# How a nanobody meets an SRPBCC protein

The target is an SRPBCC domain-containing protein from Actinomycetes. Its binding site combines strands rich in aromatic residues and methionine with a helical surface that is partly polar and partly hydrophobic.

Target sequence: MTSTVPESVTITVSRTFDAAAADLFRLWTDPAKFAGWFGSVPERTTVDAKVGGDWNAVMIYEGNEMVFGGRFQEIDEPSRLVLTFGDDPSSEGSPLTVELAEAAGKTTLTVTQVGPLPEDQIEPATEGWNHFLEAMESQV

Starting binder, a 115-residue nanobody: QVQLQESGGGLVQAGGSLRLSCAVSGISVSIFTIYWYRQAPGKQRELVAIIKISGATIYADSAKGRFTISRDNTKNTVYLQMDNLKPEDTAVYYCNAFRMLLEYWGQGTQVTVSS

Predicted starting complex, target first:
Amino acid sequence: MTSTVPESVTITVSRTFDAAAADLFRLWTDPAKFAGWFGSVPERTTVDAKVGGDWNAVMIYEGNEMVFGGRFQEIDEPSRLVLTFGDDPSSEGSPLTVELAEAAGKTTLTVTQVGPLPEDQIEPATEGWNHFLEAMESQV
Amino acid sequence: QVQLQESGGGLVQAGGSLRLSCAVSGISVSIFTIYWYRQAPGKQRELVAIIKISGATIYADSAKGRFTISRDNTKNTVYLQMDNLKPEDTAVYYCNAFRMLLEYWGQGTQVTVSS
């Protein structure tokens, strides 16, 4: 089957937090903190925070499961993570790059995702990431 | 395993009508935004219609007044009613389910409108 990949797009969202980079980094690597900002069921959220390690999470909406998973590709604590994001760790999901830049007592967290996404889905995807970044604020 | 399966395409004369179906398994249509896209040979894929989780609908200009998207949660199926069809509506029509960066595509159904 030839790949008919839609045009790749770049989504970049960022937010500055009154928190240390290490604390924000832990939101992605500690399963309990991950579940807190992601909104997943804690008992069904697993994070093996090492290169090649898997993460898995389940959200429940109106009695229906949404299953998420991916795999860590890079871990450079406390400044950088790269992980795939999809419905299964073995799937070829689009990688996310998470970068944390600490300056003047604050940390800017930036999420960048490059992948095939229809133009009409860019705004909803961007809104989704901004919602997640807001949720991270309550966890630090 | 998530699967979206379009049906209802075919050959129709200009001015005619077709109803496309997108039967979904493995996820609930009630918690995803469902899109219909179409792609004619040699052209970029274009949006046709959206039904949001709330039930709100949005239509591309080319579809307004002629096409209606709807959802039946009990059958886990989304429909595209296409009326007053024109030759320029000829395309492969795809349904797509999207939420929280999870995205699923159907395989497409051919619609051909003859003059």

Every structure and binding effect described here is computed rather than measured. Each round alters the template, meaning the best design so far. Numbering is sequential along each chain, not by an antibody scheme.

## The CDR loops against the strands and helix

Round 1 makes p.Ser28Leu, p.Leu101Val and p.Leu102Phe in the binder, and predicted binding worsens sharply. In the template, Ser28 touches target Asn64, Leu101 nestles against Phe85, Ala125 and Trp129, and Leu102 lies on Phe68, Gly86 and Asp87. The variant has no reliable pose, though shortening one CDR3 leucine and enlarging its neighbour may spoil their fit.

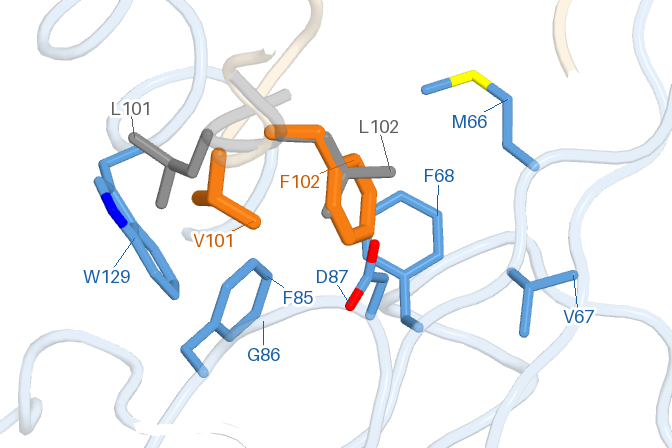
p.Leu101Val and p.Leu102Phe overlaid on the template pose, with old side chains gray, new ones orange, and target residues, including Phe68 and Trp129, blue. These views use one predicted model apiece and draw its polar contacts as dashes; the text follows the consensus of the predictions, so the two can differ.

Round 2's pair, p.Phe98His and p.Leu102Gln, is predicted to underperform the template. Binder Phe98, in CDR3, ordinarily rests on target Leu117, Gln121 and Ala125. Both substitutions add polarity, perhaps weakening hydrophobic packing, but the new contacts are uncertain.

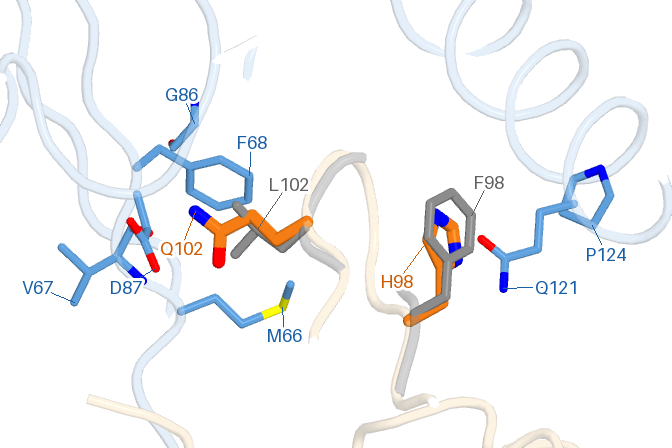
p.Phe98His and p.Leu102Gln overlaid near target Phe68, Asp87 and Gln121.

In round 3, one would expect the p.Tyr35Leu variant to bind far more weakly than the template. Tyr35, in the binder's CDR1, leans against target Gln121. Leucine yields no dependable pose, suggesting that hydrophobicity alone cannot replace tyrosine's ring and hydroxyl.

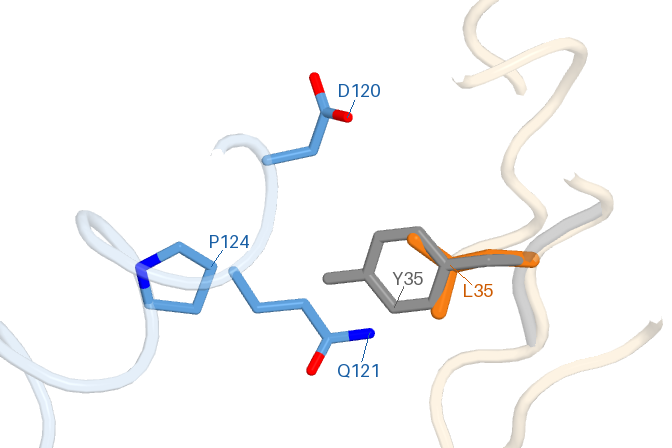
p.Tyr35Leu overlaid near target Asp120, Gln121 and Pro124.

Round 4 brings p.Phe98Gln and p.Leu101Trp, and the computed verdict is much poorer binding. Glutamine removes the ring beside target Gln121, while tryptophan may crowd target Phe85 and Trp129. With no settled pose and both changed together, neither can take the blame alone.

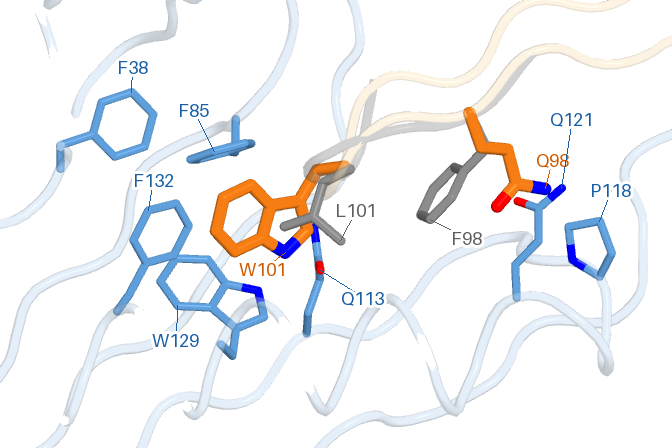
p.Phe98Gln and p.Leu101Trp overlaid near target Phe85, Gln121 and Trp129.

Round 5's substitutions, p.Arg99His and p.Tyr104Arg, fall behind the template in the predictions. In CDR3, Arg99 lies along target Tyr61 and Met66, and Tyr104 hydrogen-bonds to target Asp87. Histidine may lack the reach, and although arginine could pair with aspartate, no trustworthy pose supports that.

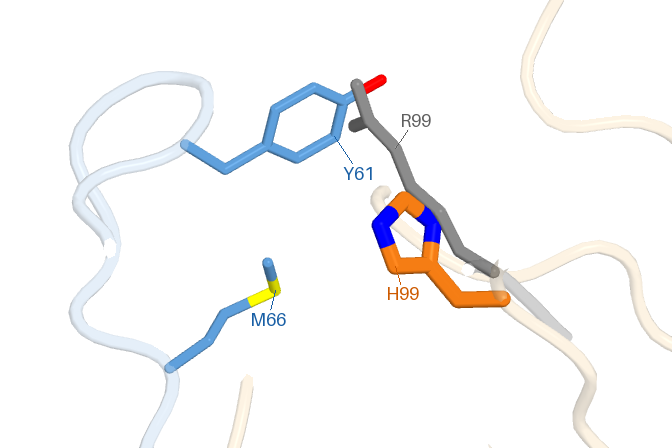
p.Arg99His beside target Tyr61 and Met66.

Round 6 combines p.Tyr35Leu, p.Leu101Val and p.Leu102Ile, and the variant is expected to bind more weakly. Its placement is unresolved, but side chains branching near the backbone may fit target Phe68, Phe85 and Trp129 less well than the leucines. The contacts do not explain why the loss is smaller than with p.Tyr35Leu alone.

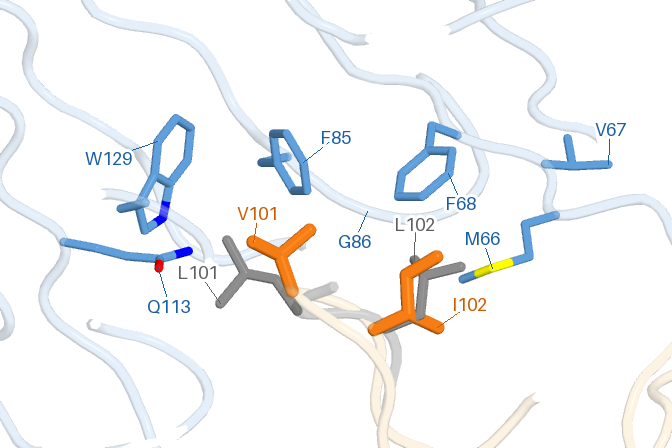
p.Leu101Val and p.Leu102Ile overlaid near target Phe68, Phe85 and Trp129.

Round 7 introduces p.Ile31Leu, p.Tyr35His and p.Met100Glu, and modelled binding deteriorates greatly. The template's Ile31 meets target Tyr61, Asn64 and Met66, while its Met100 sits among Met59, Met66, Phe68 and Phe132. Burying a charge in that oily patch is plausibly costly, though the variant has no clear pose and also loses Tyr35.

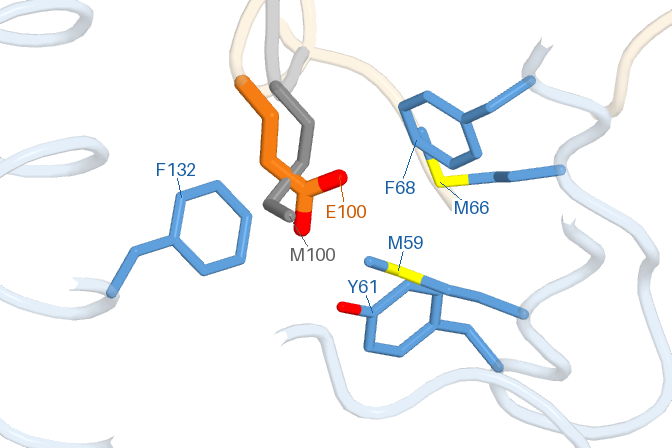
p.Met100Glu overlaid near target Met59, Met66, Phe68 and Phe132.

Round 8's p.Leu102Ser roughly matches the template in predicted binding and is not kept. Serine only grazes target Met66 and Phe68, giving up leucine's packing, and binder Met100 loses target Met59 and Met66. New contacts may compensate: binder Ile27 reaches target Asn64, Ser28 trades packing there for a backbone hydrogen bond, and binder Gln44 meets target Thr4.

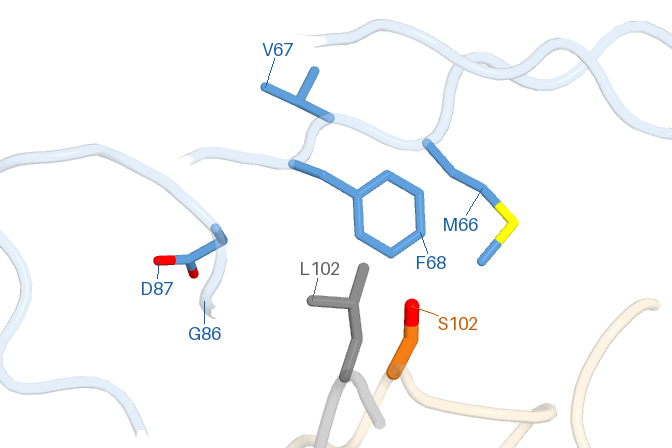
p.Leu102Ser beside target Met66, Phe68, Gly86 and Asp87.

## Around target Gln121 and the aromatic patch

Round 9 pairs p.Tyr35Asn with p.Asn96Lys, and predicted binding drops steeply. In the template, target Gln121 rests against binder Tyr35 and hydrogen-bonds to binder Asn96 and Tyr37. Losing the ring and adding a long, charged lysine probably disrupts this arrangement, although no convincing pose emerges.

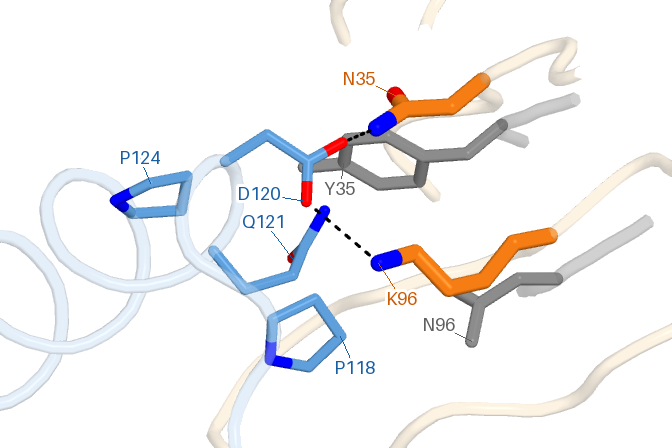
p.Tyr35Asn and p.Asn96Lys beside target Pro118, Asp120 and Gln121.

Round 10's set, p.Tyr35Ser and p.Asn96Ser, is computed to trail the template by a wide margin. The new geometry is again uncertain. Serine can hydrogen-bond but may be too short to reach target Gln121, so polarity alone seems insufficient.

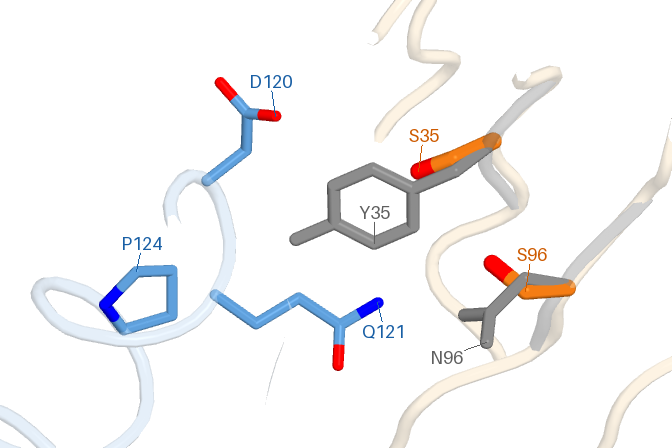
p.Tyr35Ser and p.Asn96Ser overlaid near target Asp120, Gln121 and Pro124.

With p.Phe32Tyr, p.Arg99Lys and p.Leu101Ile in round 11, one would expect weaker binding. The template's Phe32 and Arg99 both touch target Met66, and its Leu101 contacts target Phe85 and Trp129. These conservative substitutions leave no credible pose, hinting that exact shape matters at one or more of the positions.

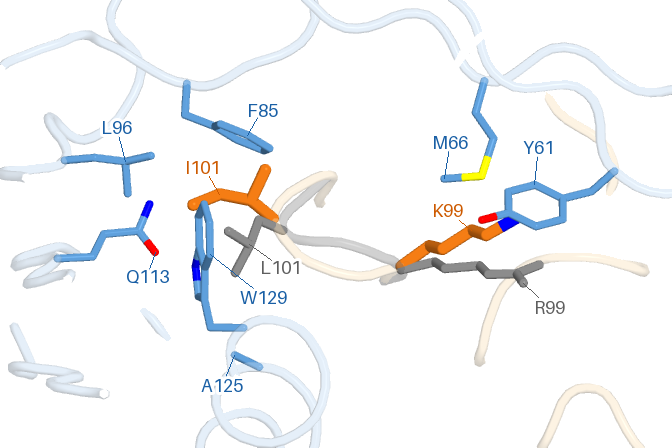
p.Arg99Lys and p.Leu101Ile overlaid near target Tyr61, Met66, Phe85 and Trp129.

Round 12 tries p.Tyr35Val, p.Leu101Asp and p.Glu103Gln, and the predicted verdict is far worse binding. Binder Glu103 only skims the target around Pro118. The variant cannot be placed reliably, but the likelier causes are the missing ring at target Gln121 and a charge facing target Phe85 and Trp129.

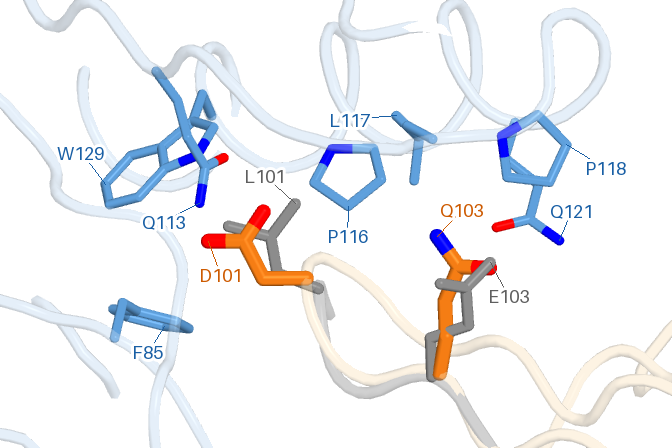
p.Leu101Asp and p.Glu103Gln overlaid near target Phe85, Pro118 and Trp129.

## The CDR3 tip and the interface rim

Round 13's combination, p.Met100Phe and p.Leu102Gln, is predicted to outperform the template and replaces it. The pose shifts: Phe100 keeps methionine's contact with target Phe132 but leaves the strands for helical Ala125, Gly128 and Trp129, while Gln102 lies on target Met66 and Phe68. Binder Thr33 gains a hydrogen bond to target Gln121, as binder Ile31 and Phe32 release target Met66. A ring plausibly suits these aromatic surroundings, but neither substitution is tested alone, and Gln102 also appears in the unsuccessful round 2.

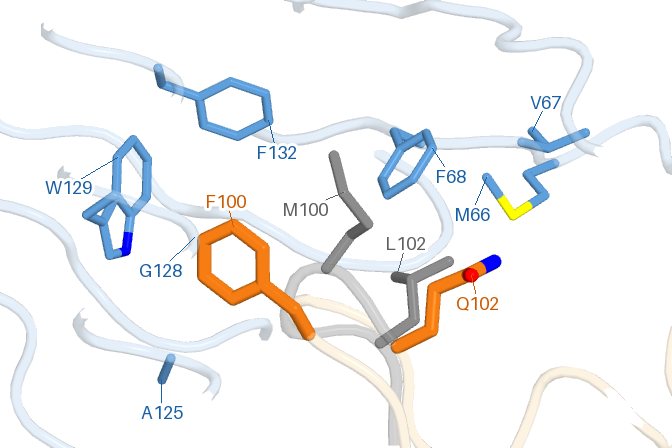
p.Met100Phe and p.Leu102Gln beside target Met66, Phe68, Trp129 and Phe132.

Round 14 adds p.Val29Ile, p.Ile58Glu and p.Glu103Pro; the variant is expected to bind more tightly and becomes the template. In CDR2, Glu58 touches target Met1, where isoleucine had no steady partner. Binder position 29 still makes no lasting contact, and 103 now brushes target Gln121 instead of Asp87. The pose shifts again, bringing binder Ile27 and Phe32 onto target Met66 and Tyr35 onto target Gln121, at the cost of hydrogen bonds from binder Thr33 and Tyr35. Proline may stiffen CDR3, but the contributions cannot be separated.

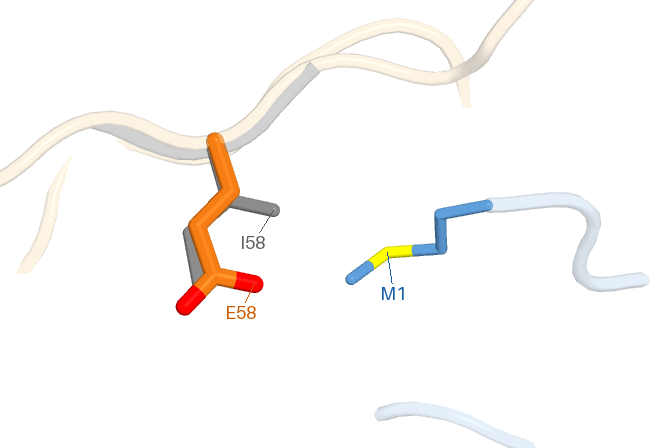
p.Ile58Glu beside target Met1, with the old binder overlaid on the new pose.

Round 15 makes p.Tyr35Pro and p.Arg99Gln, and computed binding worsens greatly. The template's Tyr35 lies against target Asp120 and Gln121, and its Arg99 both touches and hydrogen-bonds to target Tyr61. No firm pose results; proline may distort the backbone as well as remove the aromatic ring, and glutamine has less reach than arginine.

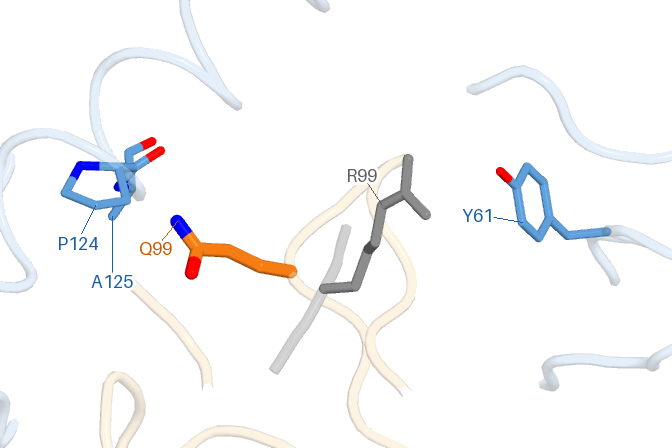
p.Arg99Gln beside target Tyr61, Pro124 and Ala125.

Round 16's p.Ile53Thr beats the template in the predictions and is carried forward. Neither side chain at this CDR2 position makes steady contact with the target. Elsewhere, binder Gln39 picks up target Thr4, and binder Tyr104 leaves target Met66. The effect appears indirect, and the contacts do not explain it.

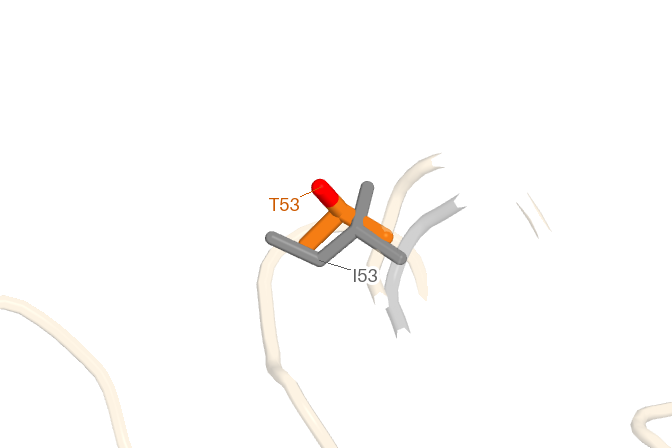
p.Ile53Thr, with no target residue close enough to draw.

## The interface as a whole

The best design comes from round 16 and is predicted to bind far better than the start. It carries p.Val29Ile, p.Ile53Thr, p.Ile58Glu, p.Met100Phe, p.Leu102Gln and p.Glu103Pro.

Final sequence: QVQLQESGGGLVQAGGSLRLSCAVSGISISIFTIYWYRQAPGKQRELVAIIKTSGATEYADSAKGRFTISRDNTKNTVYLQMDNLKPEDTAVYYCNAFRFLQPYWGQGTQVTVSS

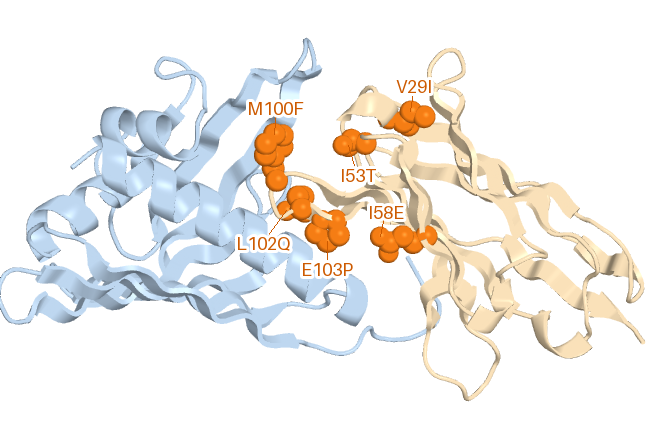
The final complex, with the target pale blue, the binder pale orange and side chains that differ from the start as orange spheres.

The predictions favor a hydrophobic CDR3 tip. In the final model, binder Phe100 sits back on the strands, against target Met59, Tyr61, Met66 and Phe68, while binder Leu101 fits among Phe85, Ala125, Gly128, Trp129 and Phe132. Alongside, the binder's long Arg99 hydrogen-bonds to target Tyr61, and its nonpolar Ile27, Ile31 and Phe32 cover target Met66.

They also favor surrounding target Gln121 with rings from binder Tyr35 and Phe98 and hydrogen bonds from binder Tyr37 and Asn96. Of these, only Tyr35 is changed on its own, and every variant lacking it fares worse.

Binder position 102 can accept a polar side chain, and peripheral positions such as 53 leave room for change. The predictions argue against replacing Tyr35 and, less certainly because those substitutions come in groups, against reshaping Leu101 or putting a negative charge at 100 or 101.